# Reshaping a minibinder for a bacterial immunity protein

A phenylalanine, flanked by a tryptophan and a tyrosine, marked the binding site on the target, a contact-dependent growth inhibition system immunity protein from Enterobacterales. The starting design, a 65-residue minibinder, met this aromatic patch with two helices.

Target sequence: MKFENIAYLLGAYFHQDWFYDAPSPDDVIRNFIERESTARILALKQELDQLLDSDKASISDSFIIDNNGYYDPHVDGLTVYEWLKKIQMMLI

Starting binder: MSEELLREFEAKVERAKENFVKFLLQLRAEAGNLSPEEIEENIEMYYKYFLGSLRIIAERFRRRQ

Modelled complex:
Amino acid sequence: MKFENIAYLLGAYFHQDWFYDAPSPDDVIRNFIERESTARILALKQELDQLLDSDKASISDSFIIDNNGYYDPHVDGLTVYEWLKKIQMMLI
Amino acid sequence: MSEELLREFEAKVERAKENFVKFLLQLRAEAGNLSPEEIEENIEMYYKYFLGSLRIIAERFRRRQ
């Protein structure tokens, strides 16, 4: 899997019950940062840097679905690209 | 559409419904401390994420047909 840490974030944290576990997508990301090792957080950041260094038009609207996520950024007025960029900015 | 695929779809929809009901029950338990406007805001927030999850479930099913 090319972006295994992005897939882990989406599948393990943005699972079908994610909203029962946290009051917002931002809080899900904060939980990830609090719970995961420095090594995994760095690996996630490196994968986001690599993914978002490409033309944003190449990121499919189905990217989150393809990686088993249950959060649709559209309900918060964000494209998939904009949401991934927001996550990137939240990491150190 | 296969019977197995339909059962999977129905199970995921049922789980989404269960999660929405859990959020409403929690809101009921807290409602005595909330204004009518705050109650409406919480319902709209829960419904927004519930609708988002249903869209994802529907799209997964559509892709697997």

Every structure here was modelled, and every verdict on binding was a prediction rather than a measurement. Each mutant carried one or more swaps in the template, meaning the best binder so far.

## Mutant 1

With lysine 12 to histidine, arginine 15 to tyrosine and lysine 22 to tryptophan, predicted affinity decreased sharply. The original helix 1 residues had contacted target Gln16, Asp17, Tyr20 and Tyr70. No reliable pose emerged, so losing binder Arg15's salt bridge to target Asp17 was only one possible cause.

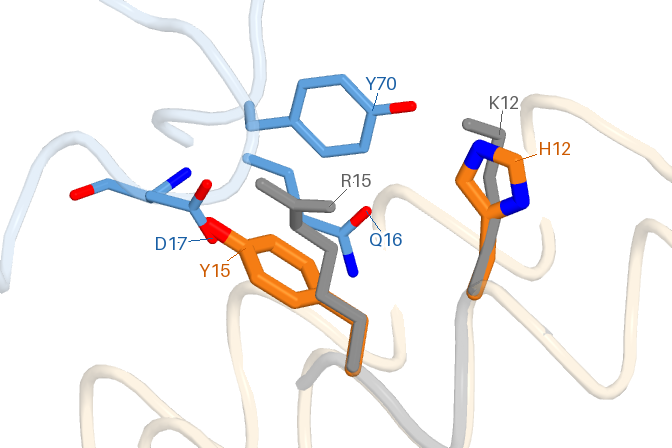
Arginine 15 to tyrosine and lysine 12 to histidine, laid onto the template's pose, with old side chains gray, new ones orange, and target Gln16, Asp17 and Tyr70 blue. Each close-up shows one of several predicted models, with close polar atoms joined by dashes; only those that persist from model to model count as bonds in the text.

## Mutant 2

After arginine 15 to serine, asparagine 19 to lysine and glycine 52 to lysine, the modelled interface bound far worse. Binder Arg15 and Asn19 had both held target Asp17, while Gly52 lay near target Asp72 and Val75, perhaps leaving little room for lysine. The mutant could not be placed confidently.

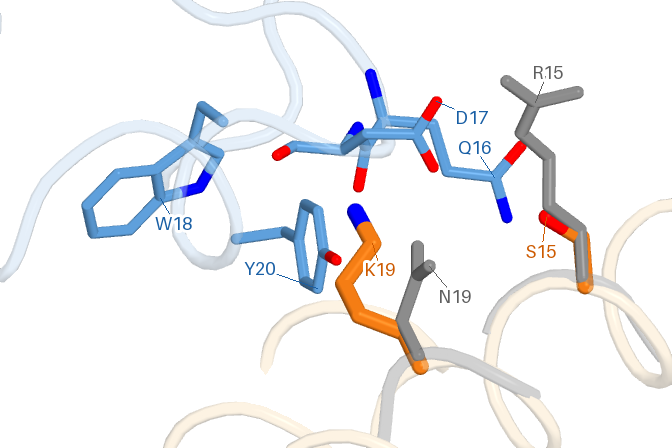
Asparagine 19 to lysine and arginine 15 to serine, laid onto the template's pose beside target Gln16, Asp17, Trp18 and Tyr20.

## Mutant 3

Lysine 48 to arginine, isoleucine 57 to methionine and arginine 63 to lysine were flagged for a predicted affinity loss. The swapped positions gave up, respectively, a salt bridge to target Asp76, packing against Tyr70 and a hydrogen bond to Ser62. New packing elsewhere apparently did not compensate.

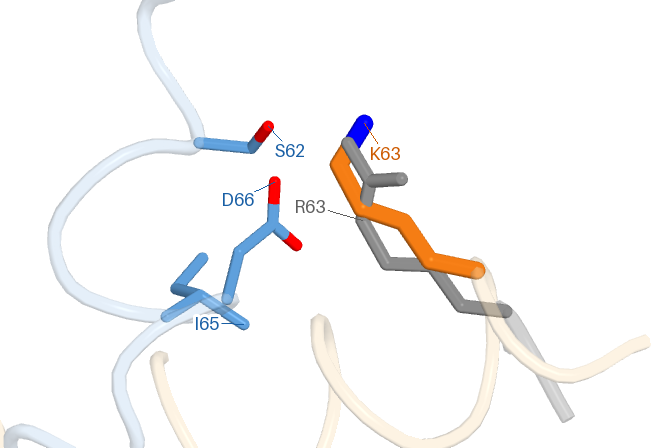
Arginine 63 to lysine, with target Ser62, Ile65 and Asp66.

## Mutant 4

With phenylalanine 23 to arginine, the complex was expected to be about as stable as before. Arginine's long stem can pack while its tip donates hydrogen bonds: it still lay against target Phe19 and Tyr20, and also bonded to the Phe19 backbone. The swap was not adopted.

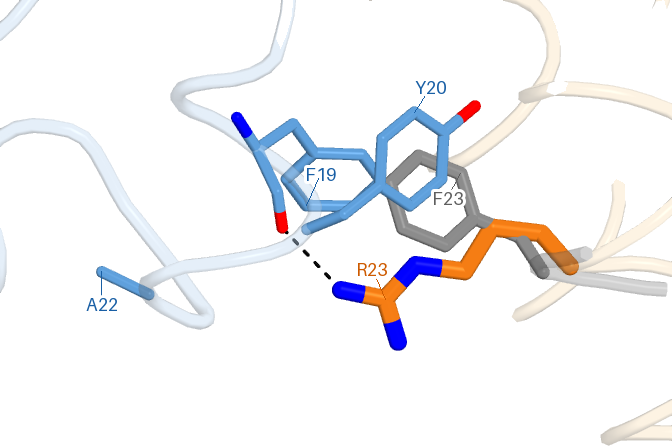
Phenylalanine 23 to arginine, with target Phe19, Tyr20 and Ala22.

## Mutant 5

The swaps were phenylalanine 23 to lysine, tyrosine 49 to isoleucine and arginine 60 to lysine. Predicted affinity worsened. Binder Tyr49 had nestled among target Trp18, Phe19, Pro25, Tyr71 and Val75, hydrogen-bonding to Asp76; the smaller isoleucine reached only Trp18 and Phe19. Both new lysines found hydrogen bonds, but binder Lys48 lost its salt bridge.

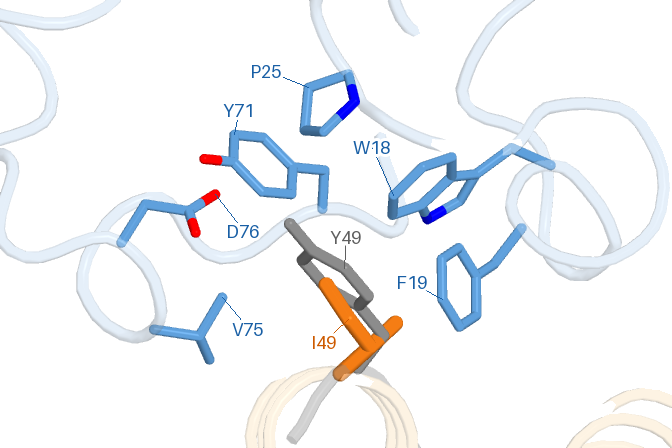
Tyrosine 49 to isoleucine, with target Trp18, Phe19, Pro25, Tyr71, Val75 and Asp76.

## Mutant 6

When lysine 48 to arginine was made alone, predicted binding went down. The salt bridge to target Asp76 survived, and packing against Val75 gave way to a hydrogen bond with its backbone. These contacts did not readily explain the loss.

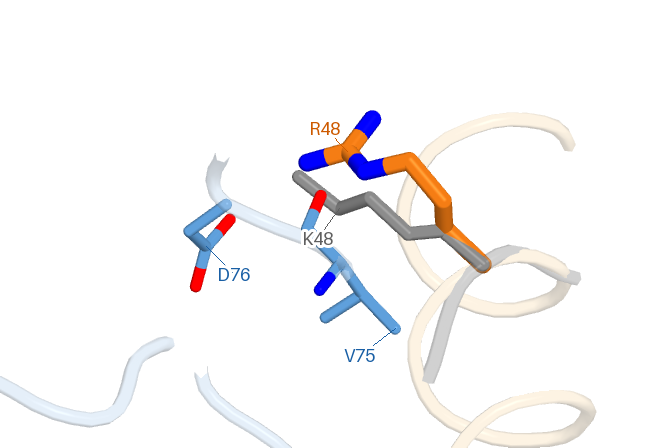
Lysine 48 to arginine, with target Val75 and Asp76.

## Mutant 7

With phenylalanine 23 to arginine, tyrosine 49 to isoleucine and serine 53 to glutamine, predicted affinity was roughly maintained. However, the binder sat differently, with Arg23 against target Asn68, and both Ile49 and Gln53 against target Ala12. The tie therefore said little about the original interface, and the template stayed.

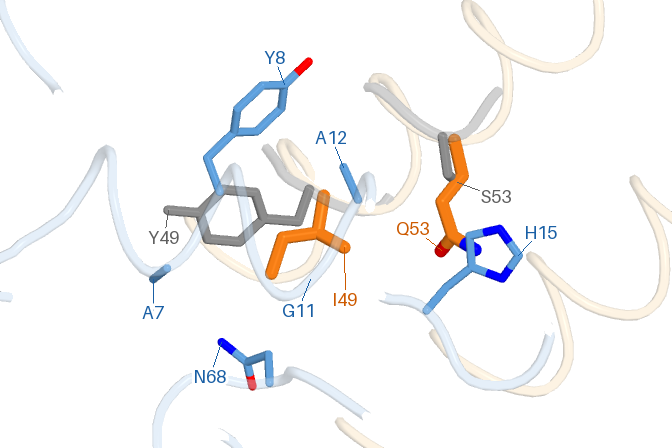
Tyrosine 49 to isoleucine and serine 53 to glutamine, with the old binder laid onto the new pose near target Gly11, Ala12 and Asn68.

## Mutant 8

After tyrosine 49 to glutamine, glutamate 59 to isoleucine and arginine 63 to leucine, the modelled interface bound much worse. Binder Gln49 retained only target Trp18 and Phe19, and leucine could not hydrogen-bond to target Ser62. Position 59 still met target Ile65, so the other swaps seemed likelier causes.

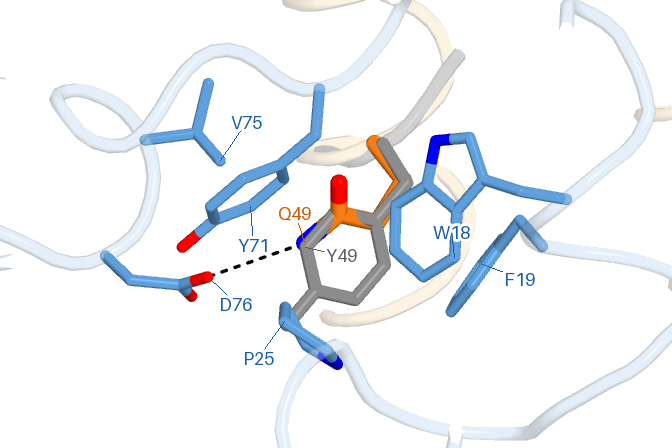
Tyrosine 49 to glutamine, with target Trp18, Phe19, Pro25, Tyr71, Val75 and Asp76.

## Mutant 9

Methionine 45 to glutamate registered as making little difference to predicted affinity. Its packing against target Phe19 faded, as did binder Phe23's against target Tyr20, suggesting that these contacts were dispensable here. The swap was not kept.

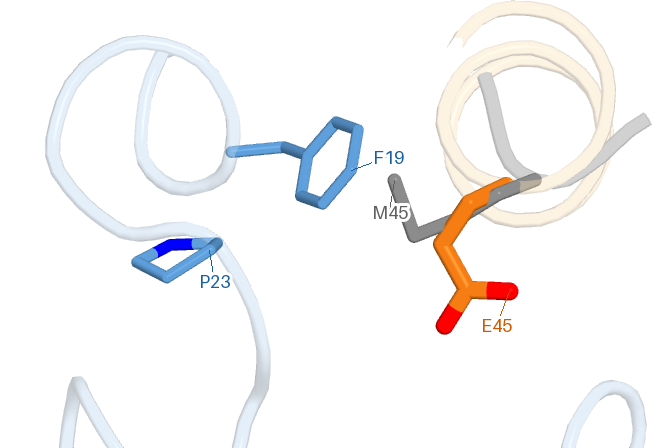
Methionine 45 to glutamate, with target Phe19 and Pro23.

## Mutant 10

Given lysine 12 to tyrosine, methionine 45 to leucine and tyrosine 49 to arginine, the complex was expected to be far less stable. No dependable pose was found. Putting a charge into the largely hydrophobic seat of binder Tyr49 may have hurt, as may removing Lys12, which had bonded to target Tyr70.

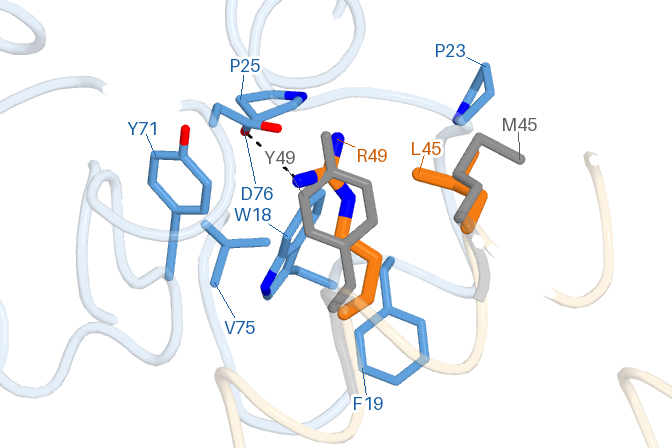
Tyrosine 49 to arginine and methionine 45 to leucine, with target residues including Trp18, Phe19 and Asp76.

## Mutant 11

This mutant carried phenylalanine 23 to arginine, lysine 48 to arginine and serine 53 to methionine. Predicted affinity improved, and it became the template.

Binder Arg23 hydrogen-bonded to the backbone of target Phe19, Tyr20 and Ala22, while Arg48 engaged target Val75 and Asp76. Where serine had only grazed target Tyr70, the longer, hydrophobic methionine lay against both Trp18 and Tyr70. Singly, the first two swaps had been neutral and harmful, respectively, which pointed to binder Met53 or to the combination; the methionine was never tested alone.

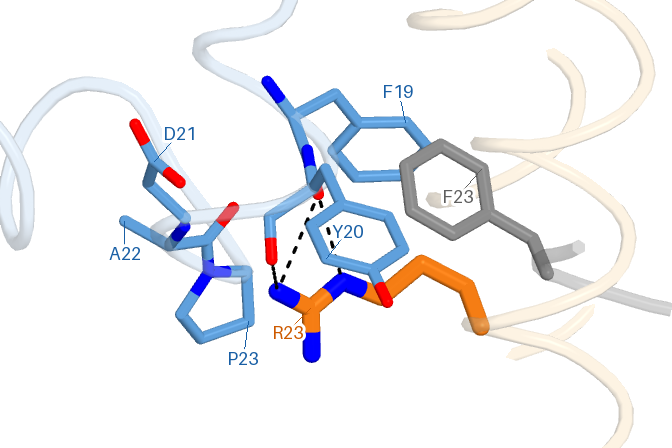
Phenylalanine 23 to arginine, with target Phe19 through Pro23.

## Mutant 12

On making arginine 15 to histidine, arginine 48 to phenylalanine and tyrosine 49 to lysine, predicted binding went down steeply. The swaps removed the binder's salt-bridge partners for target Asp17 and Asp76, along with its broadly packed tyrosine. The pose was too uncertain to read new contacts.

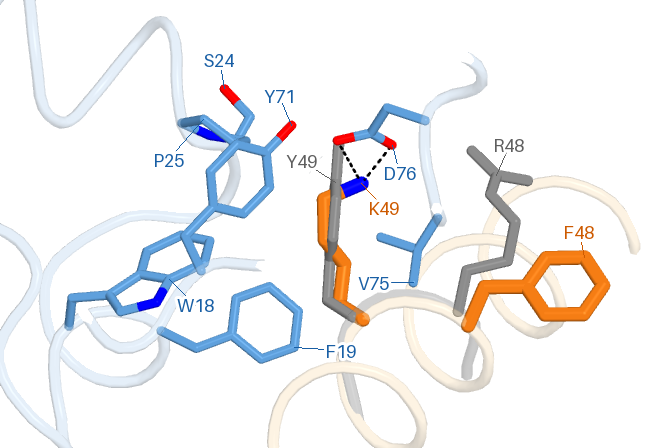
Tyrosine 49 to lysine and arginine 48 to phenylalanine, with target residues including Trp18, Phe19, Val75 and Asp76.

## Mutant 13

With glutamate 18 to isoleucine, predicted affinity increased, and the swap joined the template. Neither side chain touched the target steadily, so the effect was presumably indirect. Binder Lys12 regained a hydrogen bond to target Tyr70 and Asn19 settled against target Phe19, although binder Arg23 lost its bond to target Ala22.

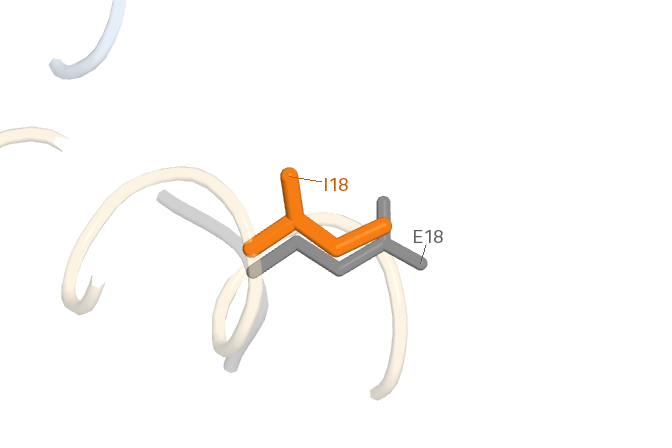
Glutamate 18 to isoleucine, with no target residue near enough to draw.

## Mutant 14

After lysine 12 to glutamate, glutamate 40 to arginine and methionine 45 to lysine, the modelled interface bound better, and all three swaps were carried forward. Despite the reversed charge, binder Glu12 kept the hydrogen bond to target Tyr70, and it packed against Gln16 instead of bonding to it. Positions 40 and 45 made little or no contact before or after, leaving the gain unexplained.

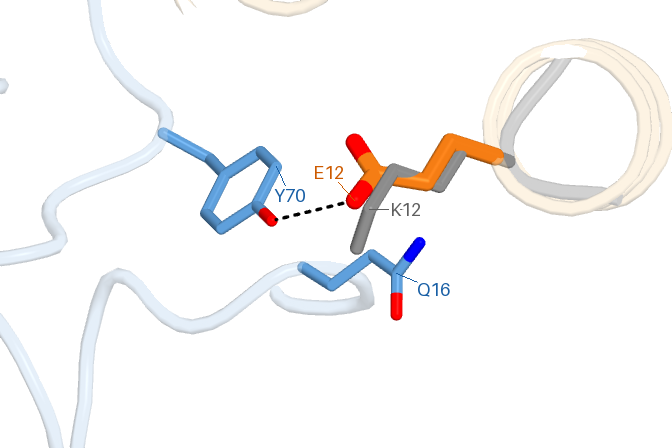
Lysine 12 to glutamate, with target Gln16 and Tyr70.

## Mutant 15

Arginine 23 to methionine was flagged for a large predicted affinity loss. Methionine rested on target Phe19 and Tyr20 but could not replace arginine's hydrogen bonds to their backbone. Binder Asn19 and Lys22 also lost contacts there, suggesting that helix 1 had loosened.

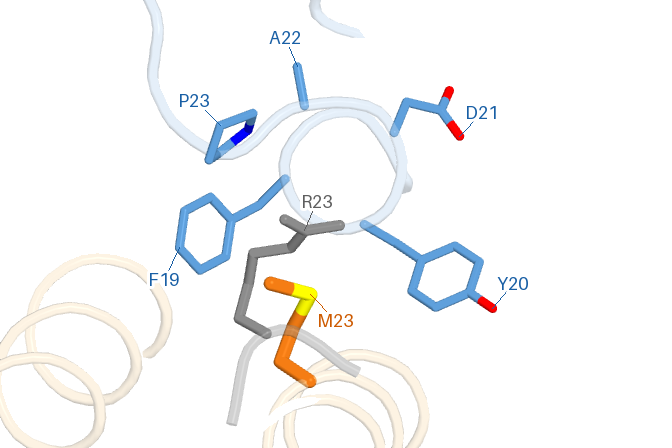
Arginine 23 to methionine, with target Phe19 through Pro23.

## Mutant 16

Given phenylalanine 20 to arginine, methionine 53 to tryptophan and arginine 63 to tyrosine, the complex was expected to be much less stable. No trustworthy pose emerged. Tryptophan may have been too bulky beside target Trp18 and Tyr70, and tyrosine could not keep the salt bridge that binder Arg63 by then made with target Asp66.

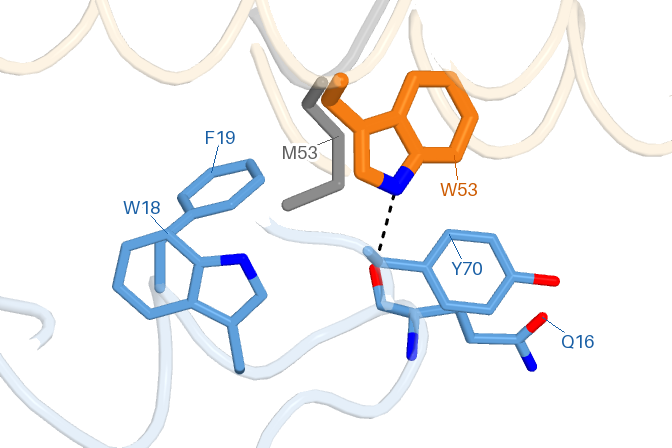
Methionine 53 to tryptophan, with target Gln16, Trp18, Phe19 and Tyr70.

## Mutant 17

The swaps were arginine 15 to asparagine, arginine 48 to tryptophan and isoleucine 56 to tyrosine. Predicted affinity worsened greatly. The binder shifted pose, and its Tyr56 occupied the patch around target Trp18, Phe19 and Asp76 that its Tyr49 had filled. Position 15 lost hold of target Gln16 and Asp17, and the tryptophan made only glancing contact.

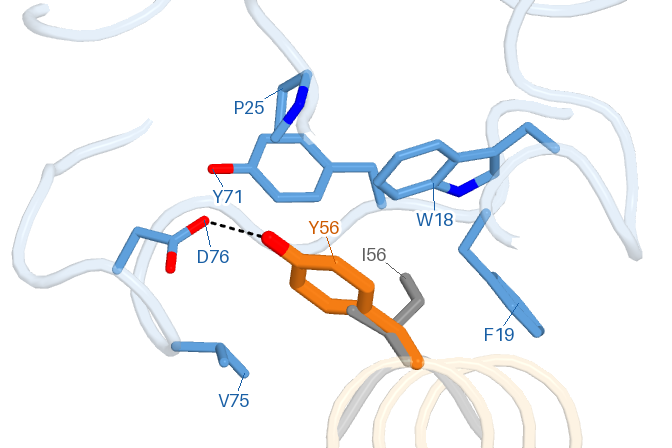
Isoleucine 56 to tyrosine, with the old binder laid onto the new pose near target Trp18, Phe19, Tyr71 and Asp76.

## Mutant 18

When arginine 23 to leucine was made, predicted binding went down. Like methionine, leucine met target Phe19 and Tyr20 without hydrogen bonds. Binder Lys45 gained contacts with target Phe19 and Pro23, which may have softened the loss.

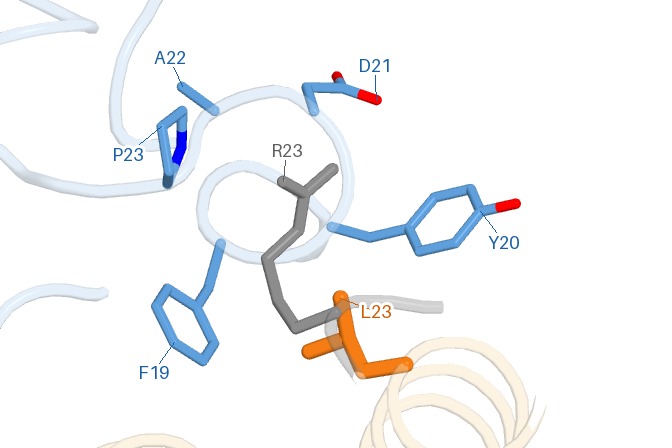
Arginine 23 to leucine, with target Phe19 through Pro23.

## Mutant 19

With arginine 23 to valine, predicted affinity decreased sharply. Packing against target Phe19 and Tyr20 again remained while the backbone bonds vanished. Those bonds seemed important in this template, although phenylalanine had matched arginine in the starting design: a residue's value can depend on the rest of the binder.

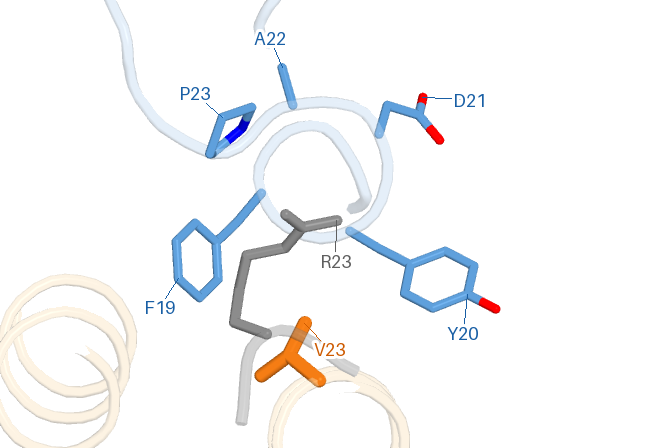
Arginine 23 to valine, with target Phe19 through Pro23.

## The final design

Mutant 14 was the best overall, predicted to bind far better than the start. It had acquired Glu12, Ile18, Arg23, Arg40, Lys45, Arg48 and Met53.

Final binder: MSEELLREFEAEVERAKINFVKRLLQLRAEAGNLSPEEIRENIEKYYRYFLGMLRIIAERFRRRQ

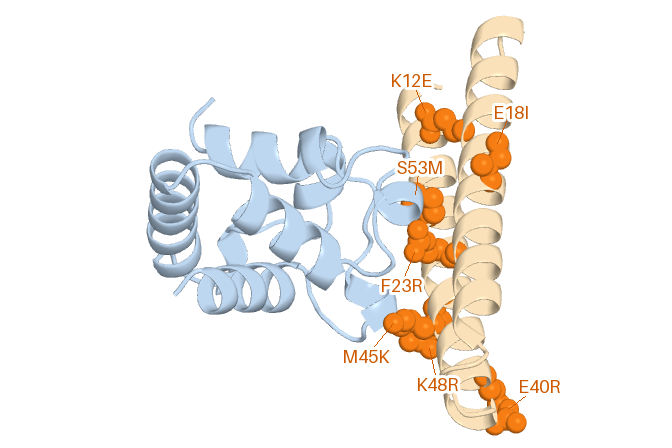
The final complex, with the target pale blue, the binder pale orange and side chains that differ from the start as orange spheres.

## What this target wanted

On binder helix 2, the predictions favored covering the target's aromatic patch: tyrosine at 49 against target Trp18 and Phe19, with a hydrogen bond to Asp76, and hydrophobic methionine at 53 and isoleucine at 56 against target Tyr70. Arginines at binder positions 48, 60 and 63 supplied the surrounding polar contacts, though Arg48 was unfavorable when introduced alone.

On helix 1, they favored hydrogen-bond donors: binder Arg15 and Asn19 facing target Asp17 and, in the final template, Arg23 reaching the backbone of target Phe19 and Tyr20. Binder position 45 tolerated either charge, and isoleucine was preferred to glutamate at 18 despite making no steady contact.

The predictions argued against aliphatic replacements for binder Arg23. Less certainly, because those swaps came in groups, they also discouraged replacing binder Arg15, Tyr49 or Arg63, or putting bulky aromatics at 48, 53 or 56.